# Side-chain substitutions in a minibinder against a Peterkaempfera DUF1573 domain-containing protein

Target sequence: MQGRGNAVKDVELSGVPEDTAHGHPAATVKITNHTDRSASYAVQVDFEDSSGKTVETTVTALRNLGPGQTATLLTFGEKPAAAPTTPKIAKAQRD

Starting binder, 63 residues: SEAEELLIRAIIYANKGGFEKAFKVVKEIREKFPDAYSKEELDQLEDNFEFAREIYEEMKAEQ

A model of the two together, with the target as the first chain:
Amino acid sequence: MQGRGNAVKDVELSGVPEDTAHGHPAATVKITNHTDRSASYAVQVDFEDSSGKTVETTVTALRNLGPGQTATLLTFGEKPAAAPTTPKIAKAQRD
Amino acid sequence: SEAEELLIRAIIYANKGGFEKAFKVVKEIREKFPDAYSKEELDQLEDNFEFAREIYEEMKAEQ
């Protein structure tokens, strides 16, 4: 979408408990709207293996997050990993 | 729980652009596990999926 700004500083990734993730690569995506206007967000989270290679790419989106508000979203990879993966913010955009 | 496994499946479908399948899974959650998640939580999840679909279609139109 044209006009979107880089929003990486608004986004924090954290882990998901294994019991909740059911063996999937998983990340909690915490989005905080630091602006004084409602904003919509799109966040690409890549899961990387231990060598830094992207195993899976996911995109999560949230419409109309209010000013100063925080939302928490979950993203999951499809393949259960034989070894741990690391979620990484590949791209984050705010309108 | 079965409801959690369905939720994960819906999110995985949406993350890969399979939005129609994601909506069907959310419908299954509403029907089979009406007490597992609030209406508001599932409505918000579906709105997130709709917005993701709009973004996905916009990106494809630019190719």
């Amino acid at each position: 979408m044209q006009g979107r700004g880089n929003a990486v500083k608004d986004v924090e990734l954290s882990g998901v408990p294994e019991d909740t993730a059911h063996g999937h690569p998983a990340a909690t995506v915490k989005i905080t709207n630091h602006t004084d206007r409602s904003a919509s967000y799109a966040v690409q989270v890549d899961f990387e293996d231990s060598s830094g290679k992207t195993v899976e790419t996911t995109v999560t989106a949230l419409r109309n997050l209010g000013p100063g508000q925080t939302a928490t979203l979950l993203t999951f990879g499809e393949k259960p990993a034989a070894a741990p993966t690391t979620p990484k913010i590949a791209k984050a955009q705010r309108d | 729980s079965e409801a959690e496994e369905l939720l994960i499946r819906a999110i995985i479908y949406a993350n890969k652009g399979g939005f129609e399948k994601a909506f069907k899974v959310v419908k299954e959650i509403r029907e089979k596990f009406p007490d597992a998640y609030s209406k508001e939580e599932l409505d918000q999840l579906e709105d997130n999926f709709e917005f993701a679909r709009e973004i996905y279609e916009e990106m494809k139109a630019e190719q």

The site spans target strands and adjoining loops. Binder helix 1 lays Ile8, Ile11 and Ile12 against target Phe76, while binder Asn15 hydrogen-bonds to target Thr75 and the Phe76 backbone. On binder helix 3, Phe51 rests on target Ser40, Ala61, Leu62 and Arg63, and binder Asp47 and Glu54 form salt bridges with that arginine.

All structures and outcomes here are computed predictions, with nothing measured in a lab. Each variant carries binder substitutions and is compared with the parent sequence, the best design so far.

## Variant 1

With Glu5Lys, Ile8Met, Ala36Ser and Asn48Asp, predicted affinity falls. Binder Met8 keeps target His22, His24 and Phe76 but loses Ala21, and binder Asp48 trades packing on target Ala61 for a hydrogen bond to the Arg63 backbone. Binder Lys16 also loses its salt bridge to target Glu78. No single substitution can be blamed.

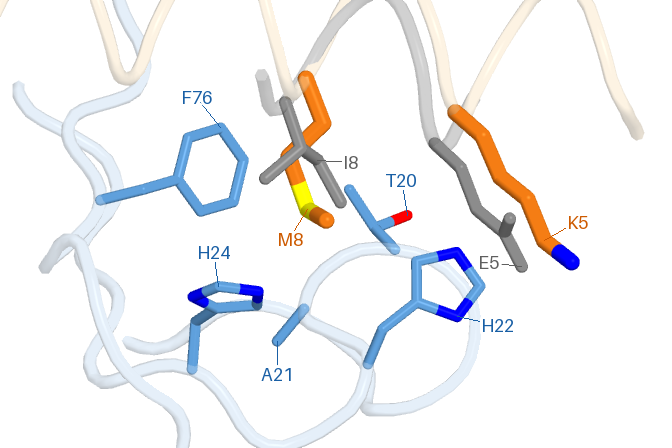
Ile8Met and Glu5Lys near target His22, His24 and Phe76, with old side chains gray, new ones orange and target residues blue. The close-ups each come from a single predicted structure, whose polar contacts are dashed; a bond that most other predictions lack is treated as absent in the text.

## Variant 2

The modelled interface deteriorates sharply with Ser1Leu, Lys16Phe, Gln44Asn and Glu58Trp. No reliable pose emerges. In the parent, binder Lys16 pairs with target Glu78 and binder Glu58 hydrogen-bonds to the backbone of target Met1, so replacing these charges with bulky rings may contribute.

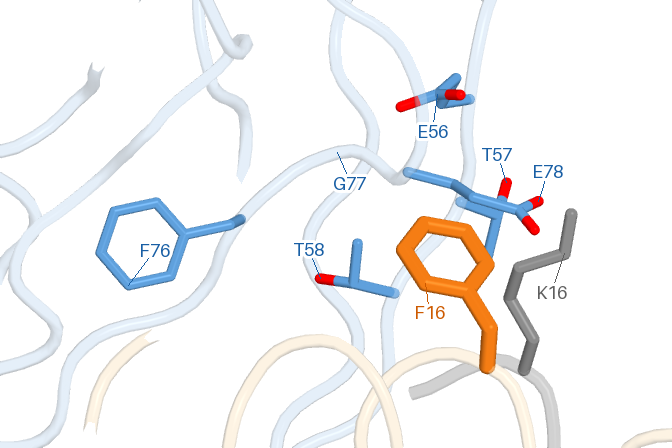
Lys16Phe near target Glu56, Thr57 and Glu78.

## Variant 3

Ile11Ala with Glu50Tyr is predicted to bind more weakly. Binder Ala11 still touches target Phe76, but a methyl group probably covers the ring less well than isoleucine. Binder Tyr50 loses the glutamate's marginal contact with target Arg63, so either substitution could matter.

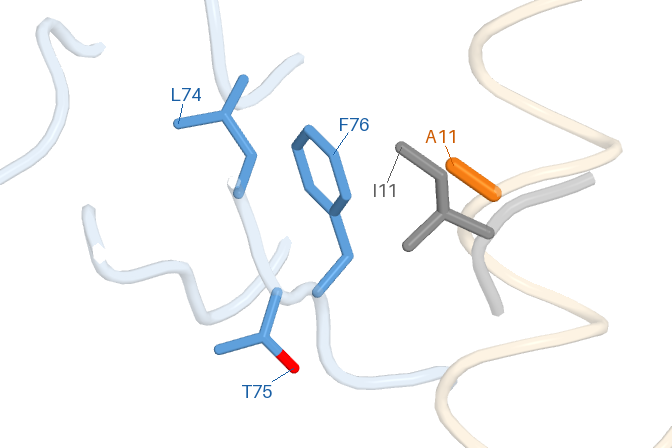
Ile11Ala near target Leu74, Thr75 and Phe76.

## Variant 4

Glu54Asn alone makes predicted affinity fall. The helix 3 glutamate forms a salt bridge with target Arg63, whereas the shorter, neutral asparagine finds no stable partner. Losing that charge pair is the likely cost.

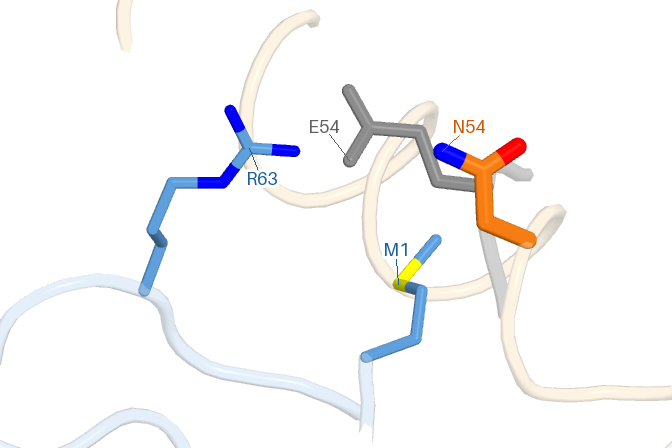
Glu54Asn near target Met1 and Arg63.

## Variant 5

Carrying Asn15Thr, Asn48Leu, Glu50Leu and Glu54Leu, the binder is predicted to bind far worse. Its placement is uncertain, so only the old contacts offer clues. Threonine may be too short for the hydrogen bonds of binder Asn15, and the leucines remove negative charge near target Arg63.

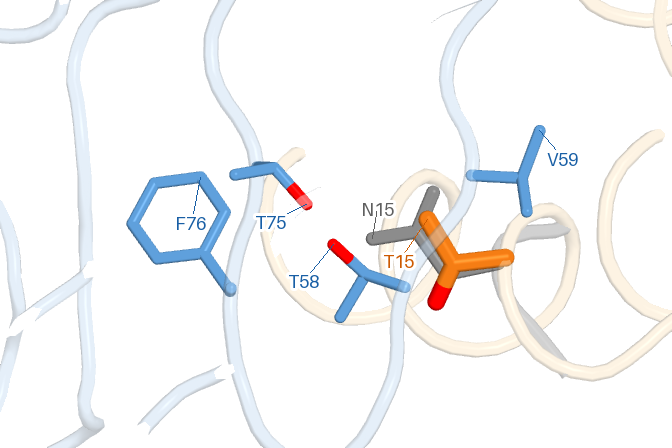
Asn15Thr, with the variant overlaid on the parent's pose, near target Thr58, Val59, Thr75 and Phe76.

## Variant 6

Lys39Thr and Ala52Ser leave predicted affinity about the same. On binder helix 3, position 39 has no lasting target contact, and position 52 only grazes target Ala61 with either small side chain. Neither substitution is kept.

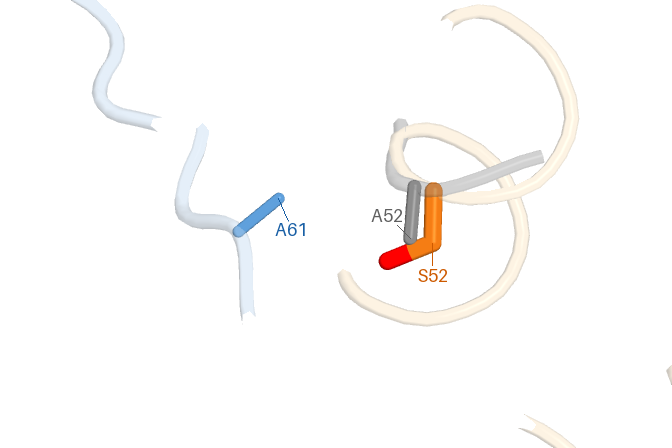
Ala52Ser beside target Ala61.

## Variant 7

After Lys16Glu and Glu58Arg, predicted affinity falls steeply. The complex cannot be modelled with confidence. Binder Glu16 might repel target Glu78, the lysine's former partner, and binder Arg58 may lose the hydrogen bond to target Met1. The effects of these charge reversals cannot be separated.

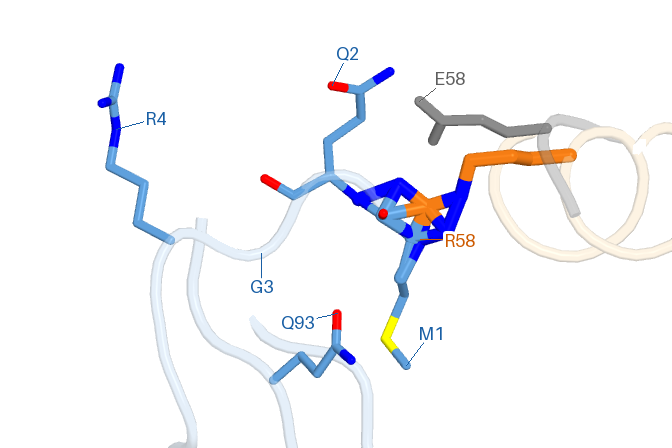
Glu58Arg near target Met1, Arg4 and Gln93.

## Variant 8

Ile12Phe, Phe51Asp, Ala52Gln and Glu58Asp give a variant predicted to bind much more weakly. It has no dependable pose. Aspartate puts a charge where binder Phe51 covered target Ala61 and Leu62, and a ring replacing binder Ile12 may crowd target Phe76. Both explanations are plausible but unconfirmed.

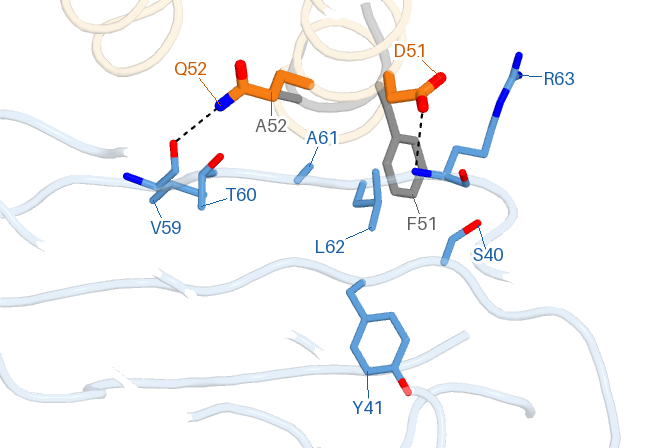
Phe51Asp and Ala52Gln near target Ser40, Ala61, Leu62 and Arg63.

## Variant 9

The modelled interface deteriorates with Asn15Gln and Phe51Met. Binder Gln15 retains the asparagine's contacts, while binder Met51 gives up target Leu62 and picks up Tyr41. A flat ring may fit this surface better, although the longer, more flexible glutamine could also carry a cost.

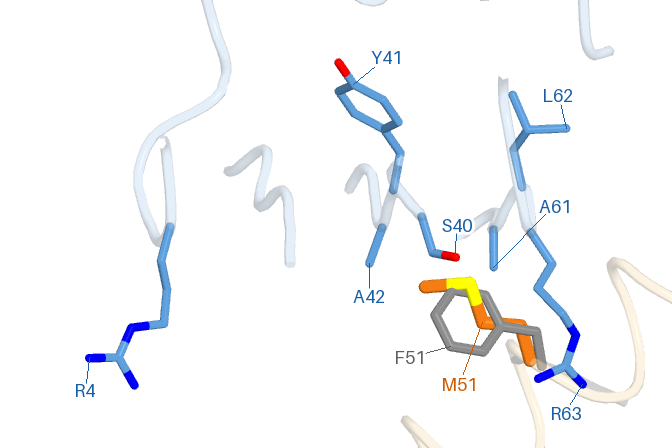
Phe51Met near target Tyr41, Ala61, Leu62 and Arg63.

## Variant 10

With Met59Phe and Glu62Asp, predicted affinity rises, and this variant becomes the parent sequence. Binder Met59 has no stable target contact, but Phe59, late in helix 3, settles against target Ala42, Val43, Gln44, Val59, Lys91 and Gln93. The backbones of binder Phe59 and Asp62 hydrogen-bond to target Lys91, and the aspartate also bonds to target Gln93. Binder Asn15 gains hydrogen bonds with the backbone of target Val59. Burying the ring plausibly helps, though neither substitution is tested alone.

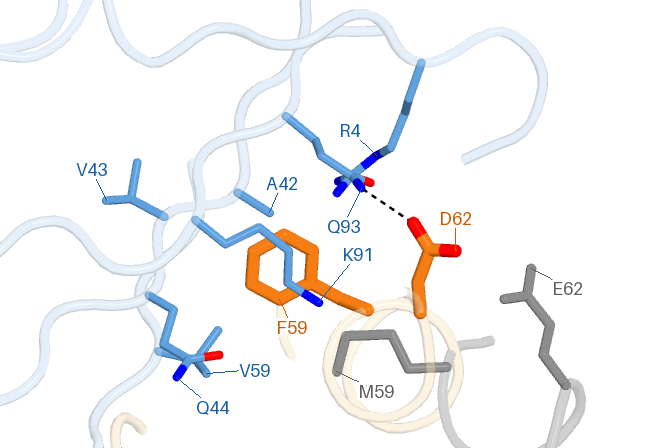
Met59Phe and Glu62Asp, with the old binder overlaid on the new pose, near target Ala42, Val59, Lys91 and Gln93.

## Variant 11

The Ile55His variant is predicted to bind worse. The helix 3 isoleucine lies against target Met1, whereas the more polar histidine only brushes target Asp95. Binder Phe59 loses its backbone hydrogen bond to target Lys91, and a new salt bridge from binder Asp62 to that lysine apparently fails to compensate.

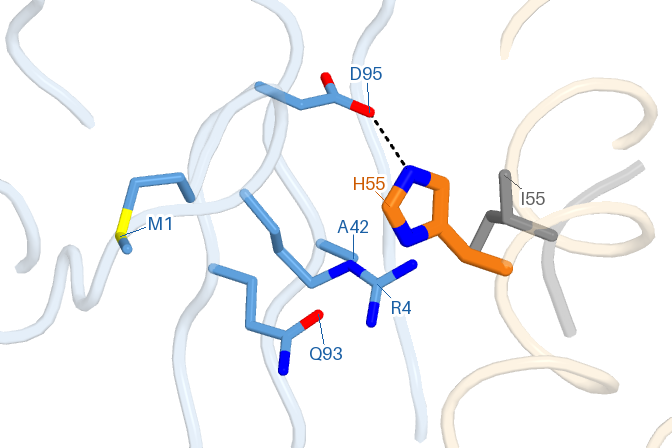
Ile55His near target Met1, Arg4 and Asp95.

## Variant 12

Lys24Glu makes little difference to predicted affinity and is not kept. Neither side chain at this helix 2 position engages the target, which probably explains why reversing the charge is tolerated.

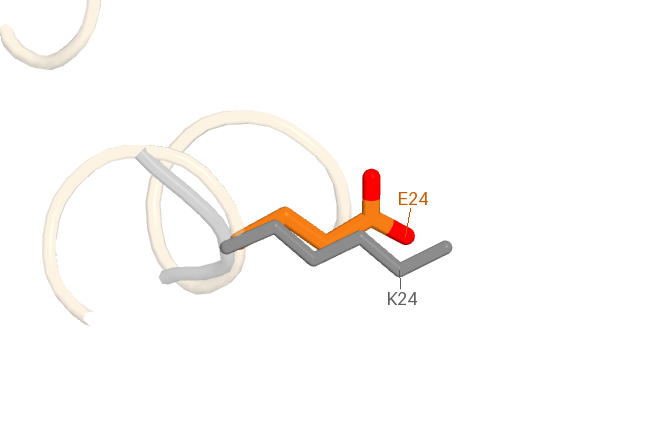
Lys24Glu, with no target residue close enough to draw.

## Variant 13

Predicted affinity falls with Ala14Leu. The helix 1 alanine just reaches target Val59, while leucine makes no steady contact, and binder Asp62 loses its hydrogen bond to target Gln93. The extra bulk may shift the helices, but the contacts give no clear cause.

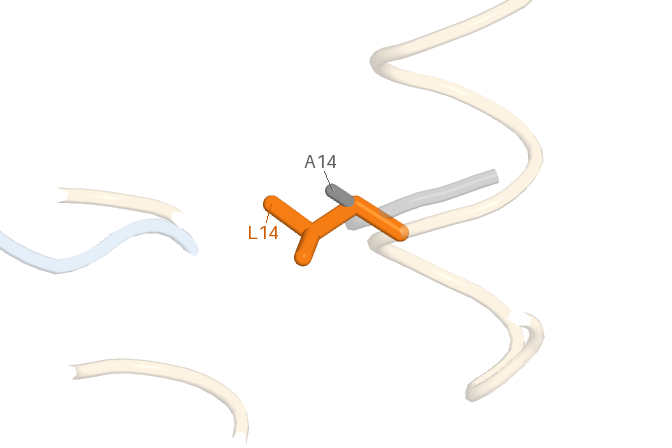
Ala14Leu, with no target residue within drawing range.

## Variant 14

Under Asn15Tyr and Lys60His, the modelled interface deteriorates. Binder Tyr15 packs against target Val59 and Thr60 and bonds to the latter, but gives up the asparagine's hydrogen bonds to target Val59, Thr75 and Phe76. Binder position 60 touches target Val59 either way, making the tyrosine the likelier cause.

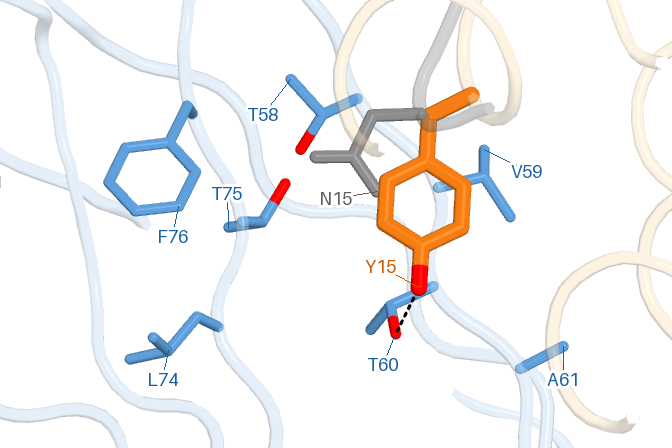
Asn15Tyr near target Val59, Thr60, Thr75 and Phe76.

## Variant 15

Glu5Lys, now alone, leaves predicted affinity essentially level and is not adopted. The lysine rests on target His22, which the glutamate only skims in this parent. This suggests that other substitutions caused the loss in variant 1, although the parents differ.

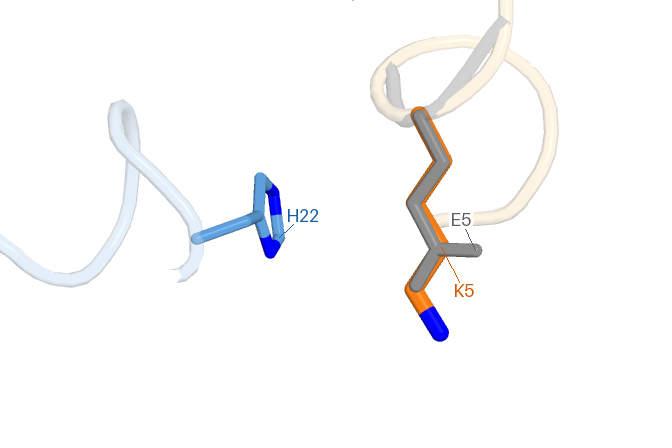
Glu5Lys beside target His22.

## Variant 16

The Glu50Met variant is predicted to bind about as well as the parent, which stays. Either side chain makes only glancing contact with target Arg63, so this helix 3 charge seems dispensable.

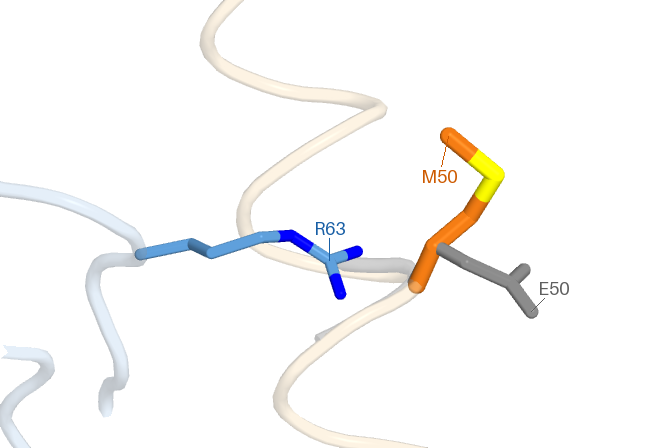
Glu50Met beside target Arg63.

## Variant 17

With Ile12Val, the modelled interface holds roughly steady, and the parent is retained. The smaller valine loses target His24 and Gly77 but keeps Phe76 and Glu78, which may be the contacts that matter here.

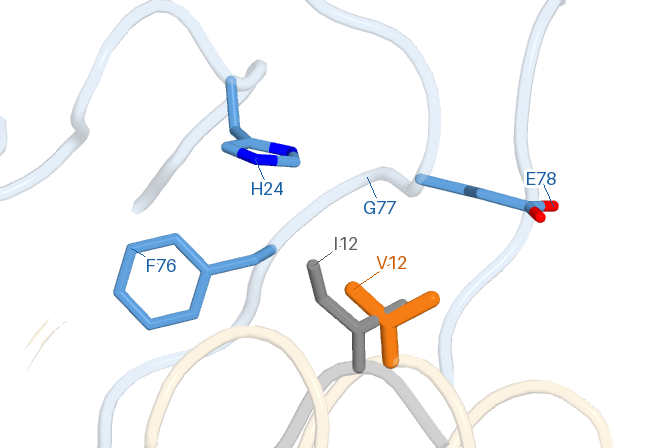
Ile12Val near target His24, Phe76, Gly77 and Glu78.

## Variant 18

Glu5Leu yields a binder predicted to bind more tightly, and it becomes the parent sequence. Leucine turns a faint contact with target His22 into packing. Lysine also packs there without benefit, so the gain may come from placing an uncharged, branched side chain against the ring.

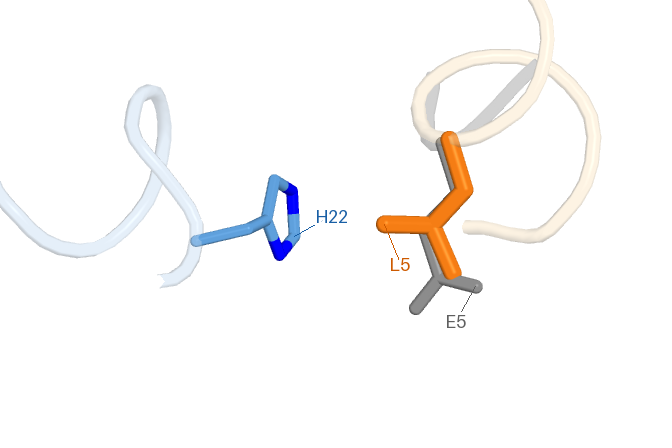
Glu5Leu beside target His22.

## Variant 19

With Tyr13His, Gly18Arg, Glu54Met and Gln63Asn, the modelled interface improves, and all are kept. Binder Arg18, in a loop, adds a salt bridge to target Glu78, and binder Asn63 hydrogen-bonds to target Lys91, which the glutamine hardly reached. Binder Lys16 gains a hydrogen bond to the backbone of target Thr57, while binder position 13 stays out of contact. Binder Met54 gives up the salt bridge to target Arg63, so, given variant 4, the other gains may be masking a cost.

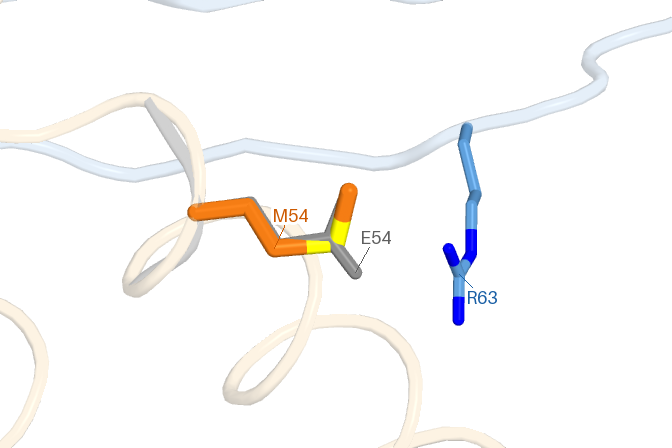
Glu54Met beside target Arg63.

## The resulting design

The best design is variant 19, which carries Glu5Leu, Tyr13His, Gly18Arg, Glu54Met, Met59Phe, Glu62Asp and Gln63Asn. It is predicted to bind far better than the starting binder, with a confidently modelled interface.

Final sequence: SEAELLLIRAIIHANKGRFEKAFKVVKEIREKFPDAYSKEELDQLEDNFEFARMIYEEFKADN

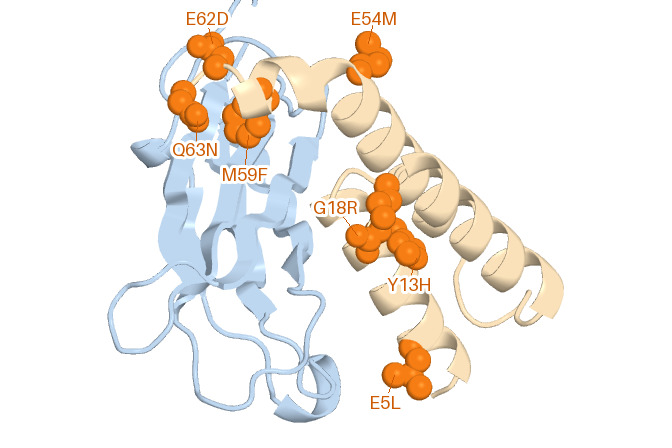
The final complex, with the target pale blue, the binder pale orange and side chains that differ from the start as orange spheres.

## What this target wants from a binder

On binder helix 1, the predictions favor leucine at position 5 against target His22 and branched hydrophobic side chains at 8, 11 and 12 around target Phe76, with valine tolerated at binder position 12. Binder Asn15 supplies a compact amide for hydrogen bonding to the target strands. On helix 3, they favor binder Phe51 over target Ala61 and Leu62, binder Phe59 on the patch around target Ala42 and Val59, and isoleucine over histidine at binder position 55.

Around this core, the favored design matches charges: binder Asp47 with target Arg63, binder Lys16 with target Glu56, and binder Arg18 with target Glu78. Its tail hydrogen-bonds to target Lys91.

The predictions disfavor leucine at binder position 14 and losing the position 54 salt bridge without compensation. Variants that shrink binder Ile11 or replace Asn15, Lys16, Phe51 or Glu58 also fare worse, though always alongside other substitutions, so those cautions are less certain.